# Edits to a nanobody against an actinomycete HPt domain

The surface covered by the binder is a patch of helix and loop on an HPt domain-containing protein from Actinomycetes, where charged side chains surround a stretch of exposed backbone. The binder is a nanobody, numbered sequentially along its chain, as is the target. All structures and outcomes here are computed, so every statement about binding is a prediction rather than a measurement.

Target sequence: MTEQPVHDAVAALWERFRPLVSSRIETLERFAEGDPRLGAGEAARAAHNLAGALGSYGRHDGSRTARRIEQALRADTPLPEAWLRNEVARLRAEVQ

Starting nanobody: EVQLVESGGGLVQAGGSLRLSCVASGITISDRTMAWYRQPPGNERDWVATISPRRTFIADSVKGRFTVSRDNAKNTLYLQMNSLEPEDTATYYCWDRDNQIWGQGTLVTVSS

Predicted structure:
Amino acid sequence: MTEQPVHDAVAALWERFRPLVSSRIETLERFAEGDPRLGAGEAARAAHNLAGALGSYGRHDGSRTARRIEQALRADTPLPEAWLRNEVARLRAEVQ
Amino acid sequence: EVQLVESGGGLVQAGGSLRLSCVASGITISDRTMAWYRQPPGNERDWVATISPRRTFIADSVKGRFTVSRDNAKNTLYLQMNSLEPEDTATYYCWDRDNQIWGQGTLVTVSS
Repeated sequence: MTEQPVHDAVAALWERFRPLVSSRIETLERFAEGDPRLGAGEAARAAHNLAGALGSYGRHDGSRTARRIEQALRADTPLPEAWLRNEVARLRAEVQ
Repeated sequence: EVQLVESGGGLVQAGGSLRLSCVASGITISDRTMAWYRQPPGNERDWVATISPRRTFIADSVKGRFTVSRDNAKNTLYLQMNSLEPEDTATYYCWDRDNQIWGQGTLVTVSS
């Protein structure tokens, strides 16, 4: 297969944008841990952006976890906070 | 059943210090998000501080003067209040985020 240049480019993009991904995960961590200055809409937007970006960088487990978080944050029902903390921890682990 | 009991309030002169305690039963506080709120006389409850397993957050109005902490062995949440001002006069409540349970409150009065 002659896709090594494509894989190298994706890996290079991942390393370049890893700090932004980490910053967005930190937004979710702060929200999950009770920072009252962050709203659910801001957290949902961070999760949305993470789901798309992680999918593009080949981090499919992380992309799926971010999608679950986004869907939960946008739902019209109360969000179990222990569940959210655990999902954000999973997301952090899946992107490392 | 989850219960939260605040203590340590009282009358204190401006510039003084107090340490509030919130003893929890029915939960183990070490892995929870807990907070302090205060209700000045005739006003709404205002957020003061939050502690979670890995983070603390402090309201800007008290940042540098108040510190939140916990002692897991005593299952107790603390609020250390330094450089108290008359505007800090309020009933202080602890709160468990997951169960949305409040304590009964402890009154802090800061005189000039």

At the outset, the binder's CDR2 lies across target E33, G34 and D35, and its framework residue W47 rests on target P36. CDR3 reaches the backbone of target F31 and A32 and the side chain of E81. Each step makes an edit to the baseline, the best design so far.

## 1. R32L

R32L, in CDR1, is predicted to improve binding and enters the baseline. The arginine has no steady contact, and the leucine only grazes target R85. Elsewhere, binder T33 gains a hydrogen bond to R85, binder T50 one to the target's G34 backbone, and binder D60 a salt bridge with target R37. Removing a positive charge near R85 may let neighbouring residues settle against the target.

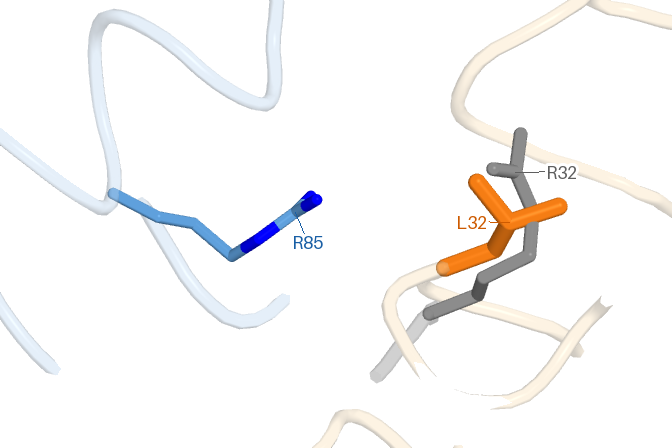
R32L beside target R85, with the old side chain in gray, the new one in orange and the target in blue. Throughout, dashed lines are the polar contacts of just the one model drawn; only those that persist from model to model count as bonds in the text.

## 2. S52P

S52P, in CDR2, brings a large predicted loss and is dropped. The serine sits against target E33, whereas the proline variant cannot be placed reliably. Proline removes a hydroxyl and constrains the backbone, either of which could disturb the loop.

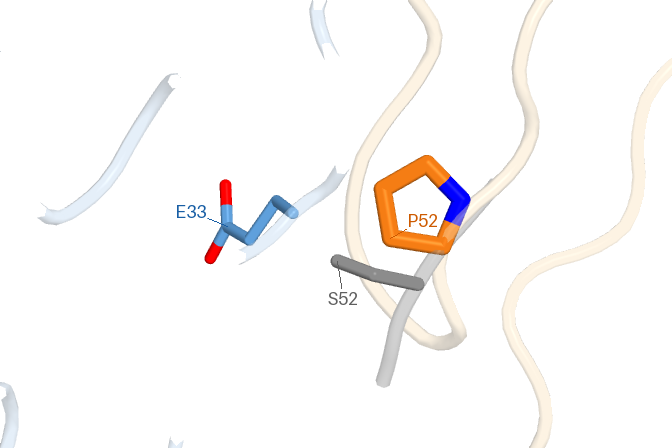
S52P with target E33.

## 3. F57L

F57L comes out far behind in the prediction and is discarded. This CDR2 phenylalanine covers target R30, E33, G34 and D35; with leucine, no dependable arrangement emerges. A smaller, branched side chain probably cannot replace a flat ring over this stretch.

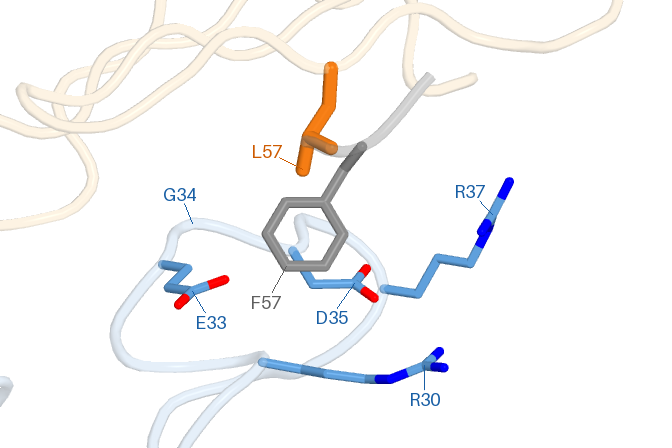
F57L with target R30, E33, G34, D35 and R37.

## 4. R97H

R97H, in CDR3, is predicted to be very harmful and is not kept. The arginine hydrogen-bonds to the backbone of target F31 and A32, lies against G34 and forms a salt bridge with E81. Histidine, shorter and mostly neutral, seems unable to span these partners, and the binder's position becomes uncertain.

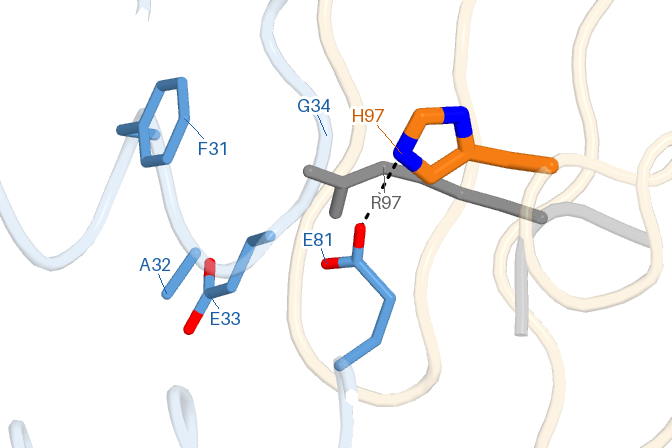
R97H among target F31, A32, E33, G34 and E81.

## 5. P53D

With P53D, the nanobody is predicted to bind far worse, so the proline stays. This CDR2 residue only brushes target R85, and the variant has no trustworthy binding mode. So light a contact does not explain the loss; the proline may instead hold the loop in shape.

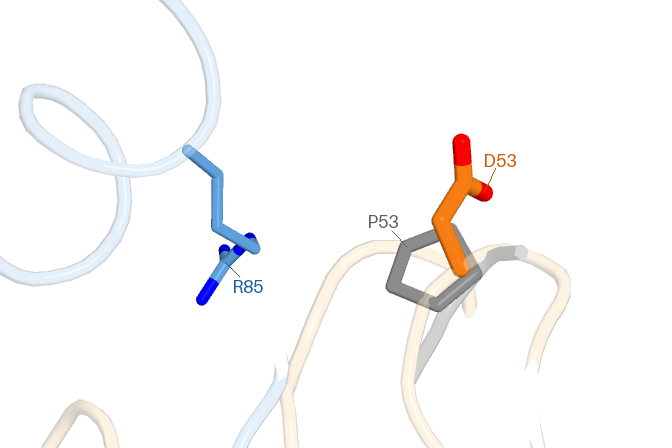
P53D near target R85, with the variant laid onto the earlier design's pose.

## 6. D98N

D98N, in CDR3, is predicted to impair binding and is set aside. The aspartate forms a salt bridge with target R85, while the asparagine rests on target E81. Binder T33 also switches its hydrogen bonding from R85 to E81, and the bonds that binder T50 and D60 gained in step 1 disappear. The loss may reflect this wider rearrangement rather than the charge alone.

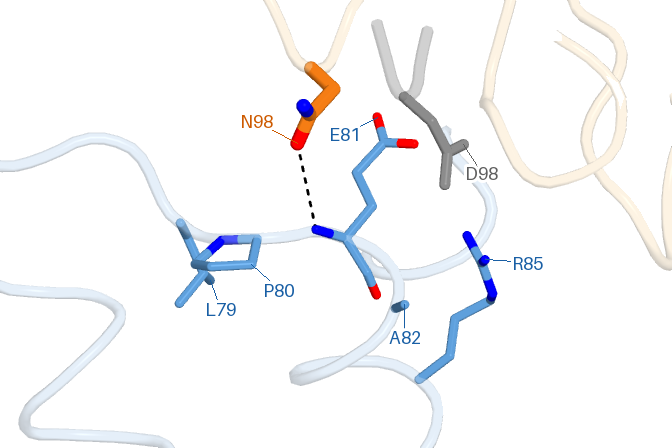
D98N with target L79, P80, E81, A82 and R85.

## 7. F57W

F57W gives a large predicted loss, and the baseline stands. The phenylalanine's packing over target R30 and E33 to D35 gives way to an unresolved placement. Tryptophan is aromatic but bulkier, so, taken with leucine, it suggests a close requirement for size and shape.

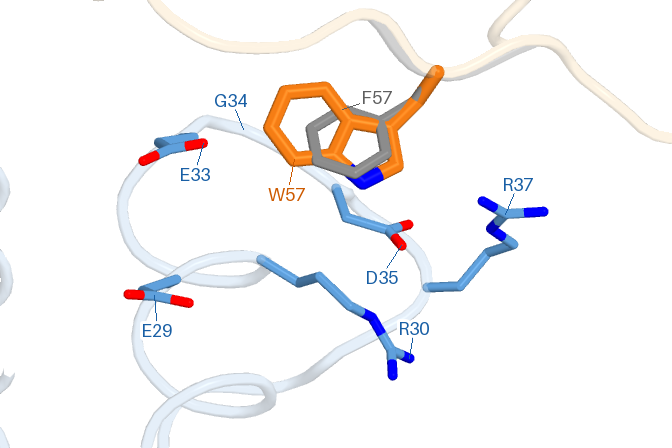
F57W with target E29, R30, E33, G34, D35 and R37, the variant laid onto the earlier design's pose.

## 8. T33V

T33V, in CDR1, comes out ahead in the prediction and is carried forward. The threonine hydrogen-bonds to target R85; the valine instead packs against target E33 and R85. Valine keeps the branched shape but trades a hydroxyl for a methyl group, which plausibly suits the aliphatic stems of these charged residues.

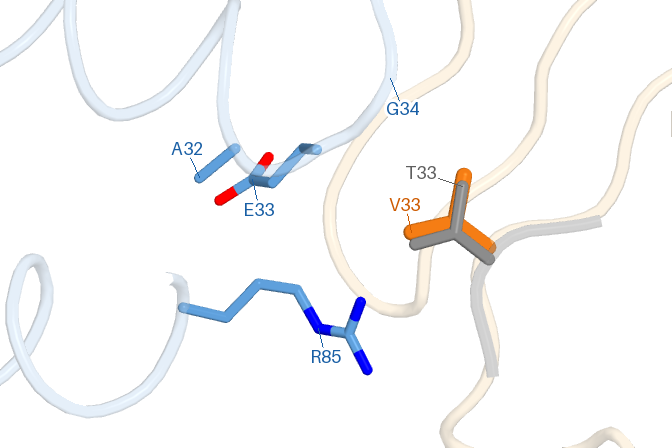
T33V with target A32, E33, G34 and R85.

## 9. D31Y

D31Y, also in CDR1, is predicted to impair binding severely and is rejected. The aspartate's backbone hydrogen-bonds to target R85, which the tyrosine scarcely reaches. Because that bond involves the main chain, the bulky ring may act by displacing the loop, though the lost negative charge could also matter.

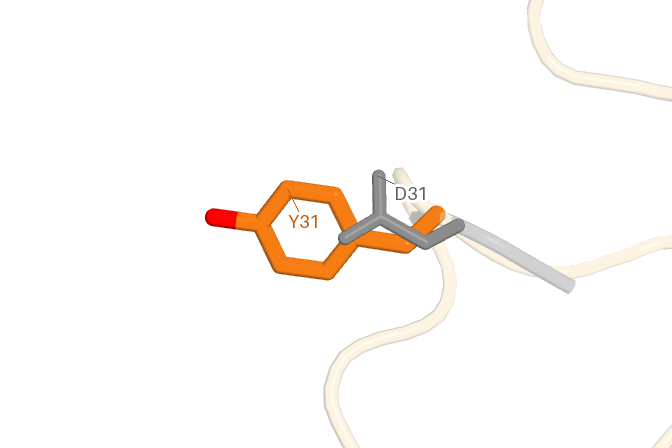
D31Y, with no target residue close enough to be drawn.

## 10. D98L

D98L falls far behind in the prediction and is not retained. The salt bridge to target R85 is replaced by packing on target P78, L79 and E81. Binder V33 moves from target E33 and R85 to G34 and E81, and binder W47 loses contact with target R37. The new packing may come at the price of a poorer fit around the larger side chain.

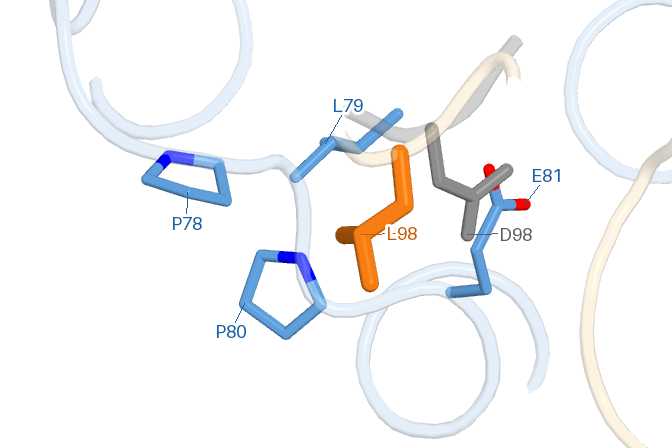
D98L with target P78, L79, P80 and E81, the old binder laid onto the new pose.

## 11. I58V

I58V, in CDR2, is predicted to be harmless but offers no clear gain, so the isoleucine remains. Both residues make only marginal contact with target R37. Binder K63 no longer sits close to that like-charged residue, without evident benefit.

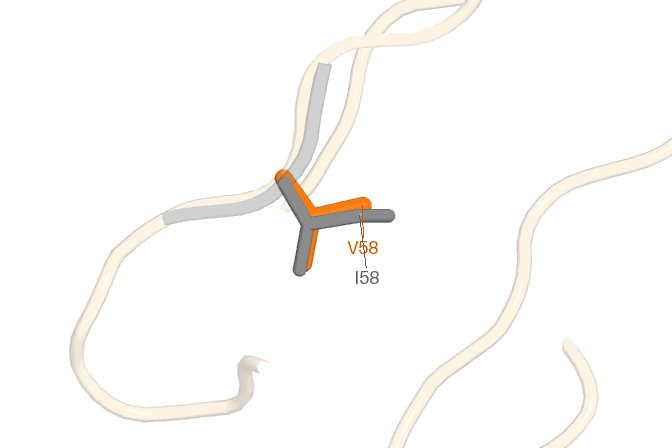
I58V, with no target residue near enough to be shown.

## 12. V33Q

V33Q produces a large predicted loss, leaving valine in the baseline. Like valine, glutamine packs on target E33 and R85. It also hydrogen-bonds to the target's A32 backbone, while binder R97 loses its own bond there. The longer polar side chain appears to compete with the arginine, so an added hydrogen bond need not be a net gain.

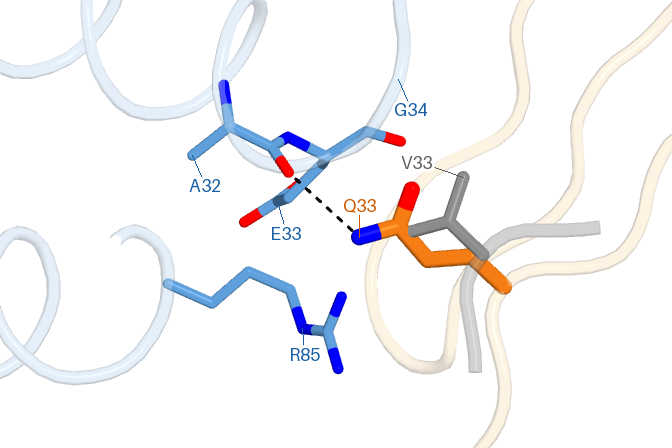
V33Q with target A32, E33, G34 and R85.

## 13. R55K

R55K, in CDR2, is predicted to bind much worse and is abandoned. The arginine forms salt bridges with target E26, E29 and E33 and also packs on E33; the lysine variant has no reliable placement. Charge alone seems insufficient, perhaps because the broad guanidinium group bridges carboxylates better than an amine does.

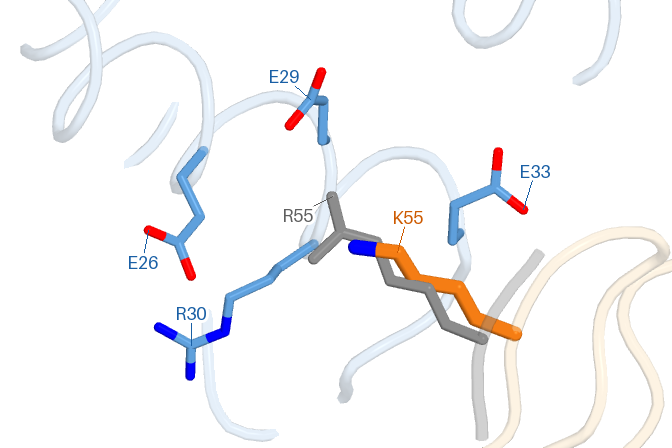
R55K with target E26, E29, R30 and E33.

## 14. F57Y

F57Y comes out behind in the prediction, though less so than leucine or tryptophan, and is not adopted. Tyrosine keeps the packing on target R30, E33 and D35 and adds a hydrogen bond to E33, but loses contact with G34. The hydroxyl may draw the ring away from the glycine, whose lack of a side chain allows close approach.

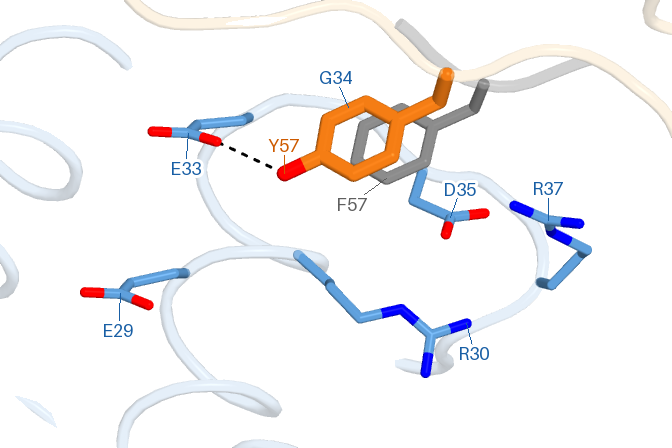
F57Y with target E29, R30, E33, G34, D35 and R37.

## 15. D98A

D98A yields a large predicted gain and joins the baseline. The salt bridge with target R85 goes, and the binder shifts so that A98 makes a backbone-to-backbone hydrogen bond with target L79 and packs on L79 and E81. Binder D31 now rests on target A82 and binder L32 on E81, while binder V33 leaves target E33 and R85 for G34. Since asparagine and leucine also remove the charge yet fare worse, alanine's small size probably matters, letting the main chains meet.

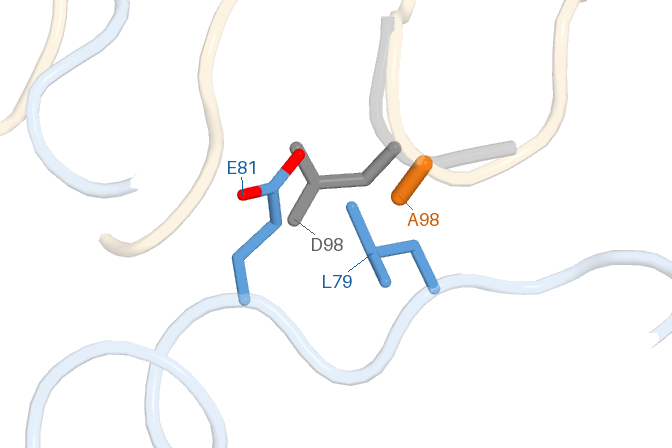
D98A with target L79 and E81, the old binder laid onto the new pose.

## 16. R97Q

R97Q is predicted to be strongly harmful, and the arginine is retained. It packs on target F31, hydrogen-bonds to its backbone and pairs with E81, whereas glutamine makes only a hydrogen bond to E81. The binder moves, and its R55 gains salt bridges with target E26 and E29, but the new CDR1 packing on A82 and E81 is lost. As with histidine, both reach and charge appear to be missing.

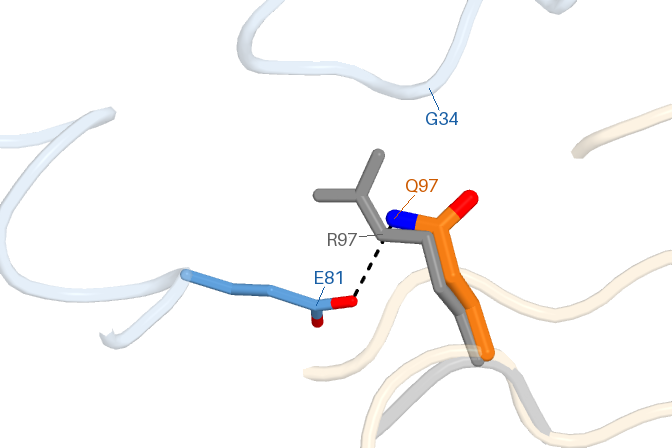
R97Q with target G34 and E81, the old binder laid onto the new pose.

## The resulting design

The best design is R32L/T33V/D98A. It is predicted to bind far better than the starting nanobody, with a confidently modelled interface.

Final sequence: EVQLVESGGGLVQAGGSLRLSCVASGITISDLVMAWYRQPPGNERDWVATISPRRTFIADSVKGRFTVSRDNAKNTLYLQMNSLEPEDTATYYCWDRANQIWGQGTLVTVSS

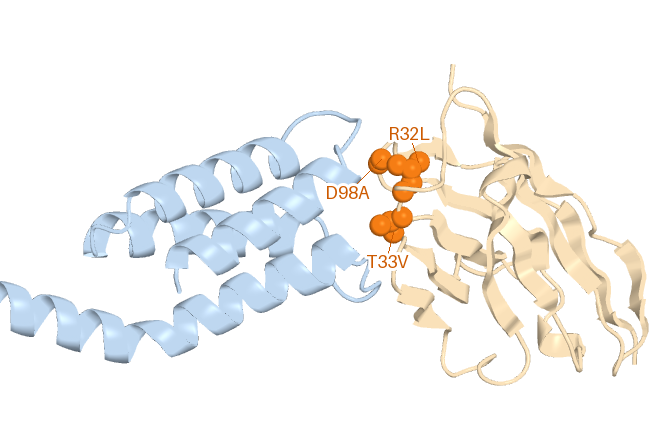
The final complex, with the target in pale blue, the binder in pale orange and the side chains that differ from the start as orange spheres.

## What the target asks of a binder

The predictions favor arginine at binder position 97, linking the target's F31 backbone to E81, and phenylalanine at 57, lying over target E33 to P36. Around target E33, they favor keeping binder S52 and R55, with P53 alongside against target R85. In the final model, binder R54 supplies the salt bridge to E33.

Near target L79 and E81, the predictions favor nonpolar residues of suitable size: alanine at binder position 98, valine at 33 and leucine at 32. Binder D31 keeps its backbone bond to target R85, while position 58 tolerates valine as well as isoleucine.

The changes to avoid, on these predictions, are asparagine or leucine at binder position 98, a long polar residue at 33, a bulky ring at 31 and edits likely to reshape CDR2 at 52 or 53. Even conservative replacements for F57 and R55 are disfavored, and a new hydrogen bond is a poor trade when it displaces an existing close contact.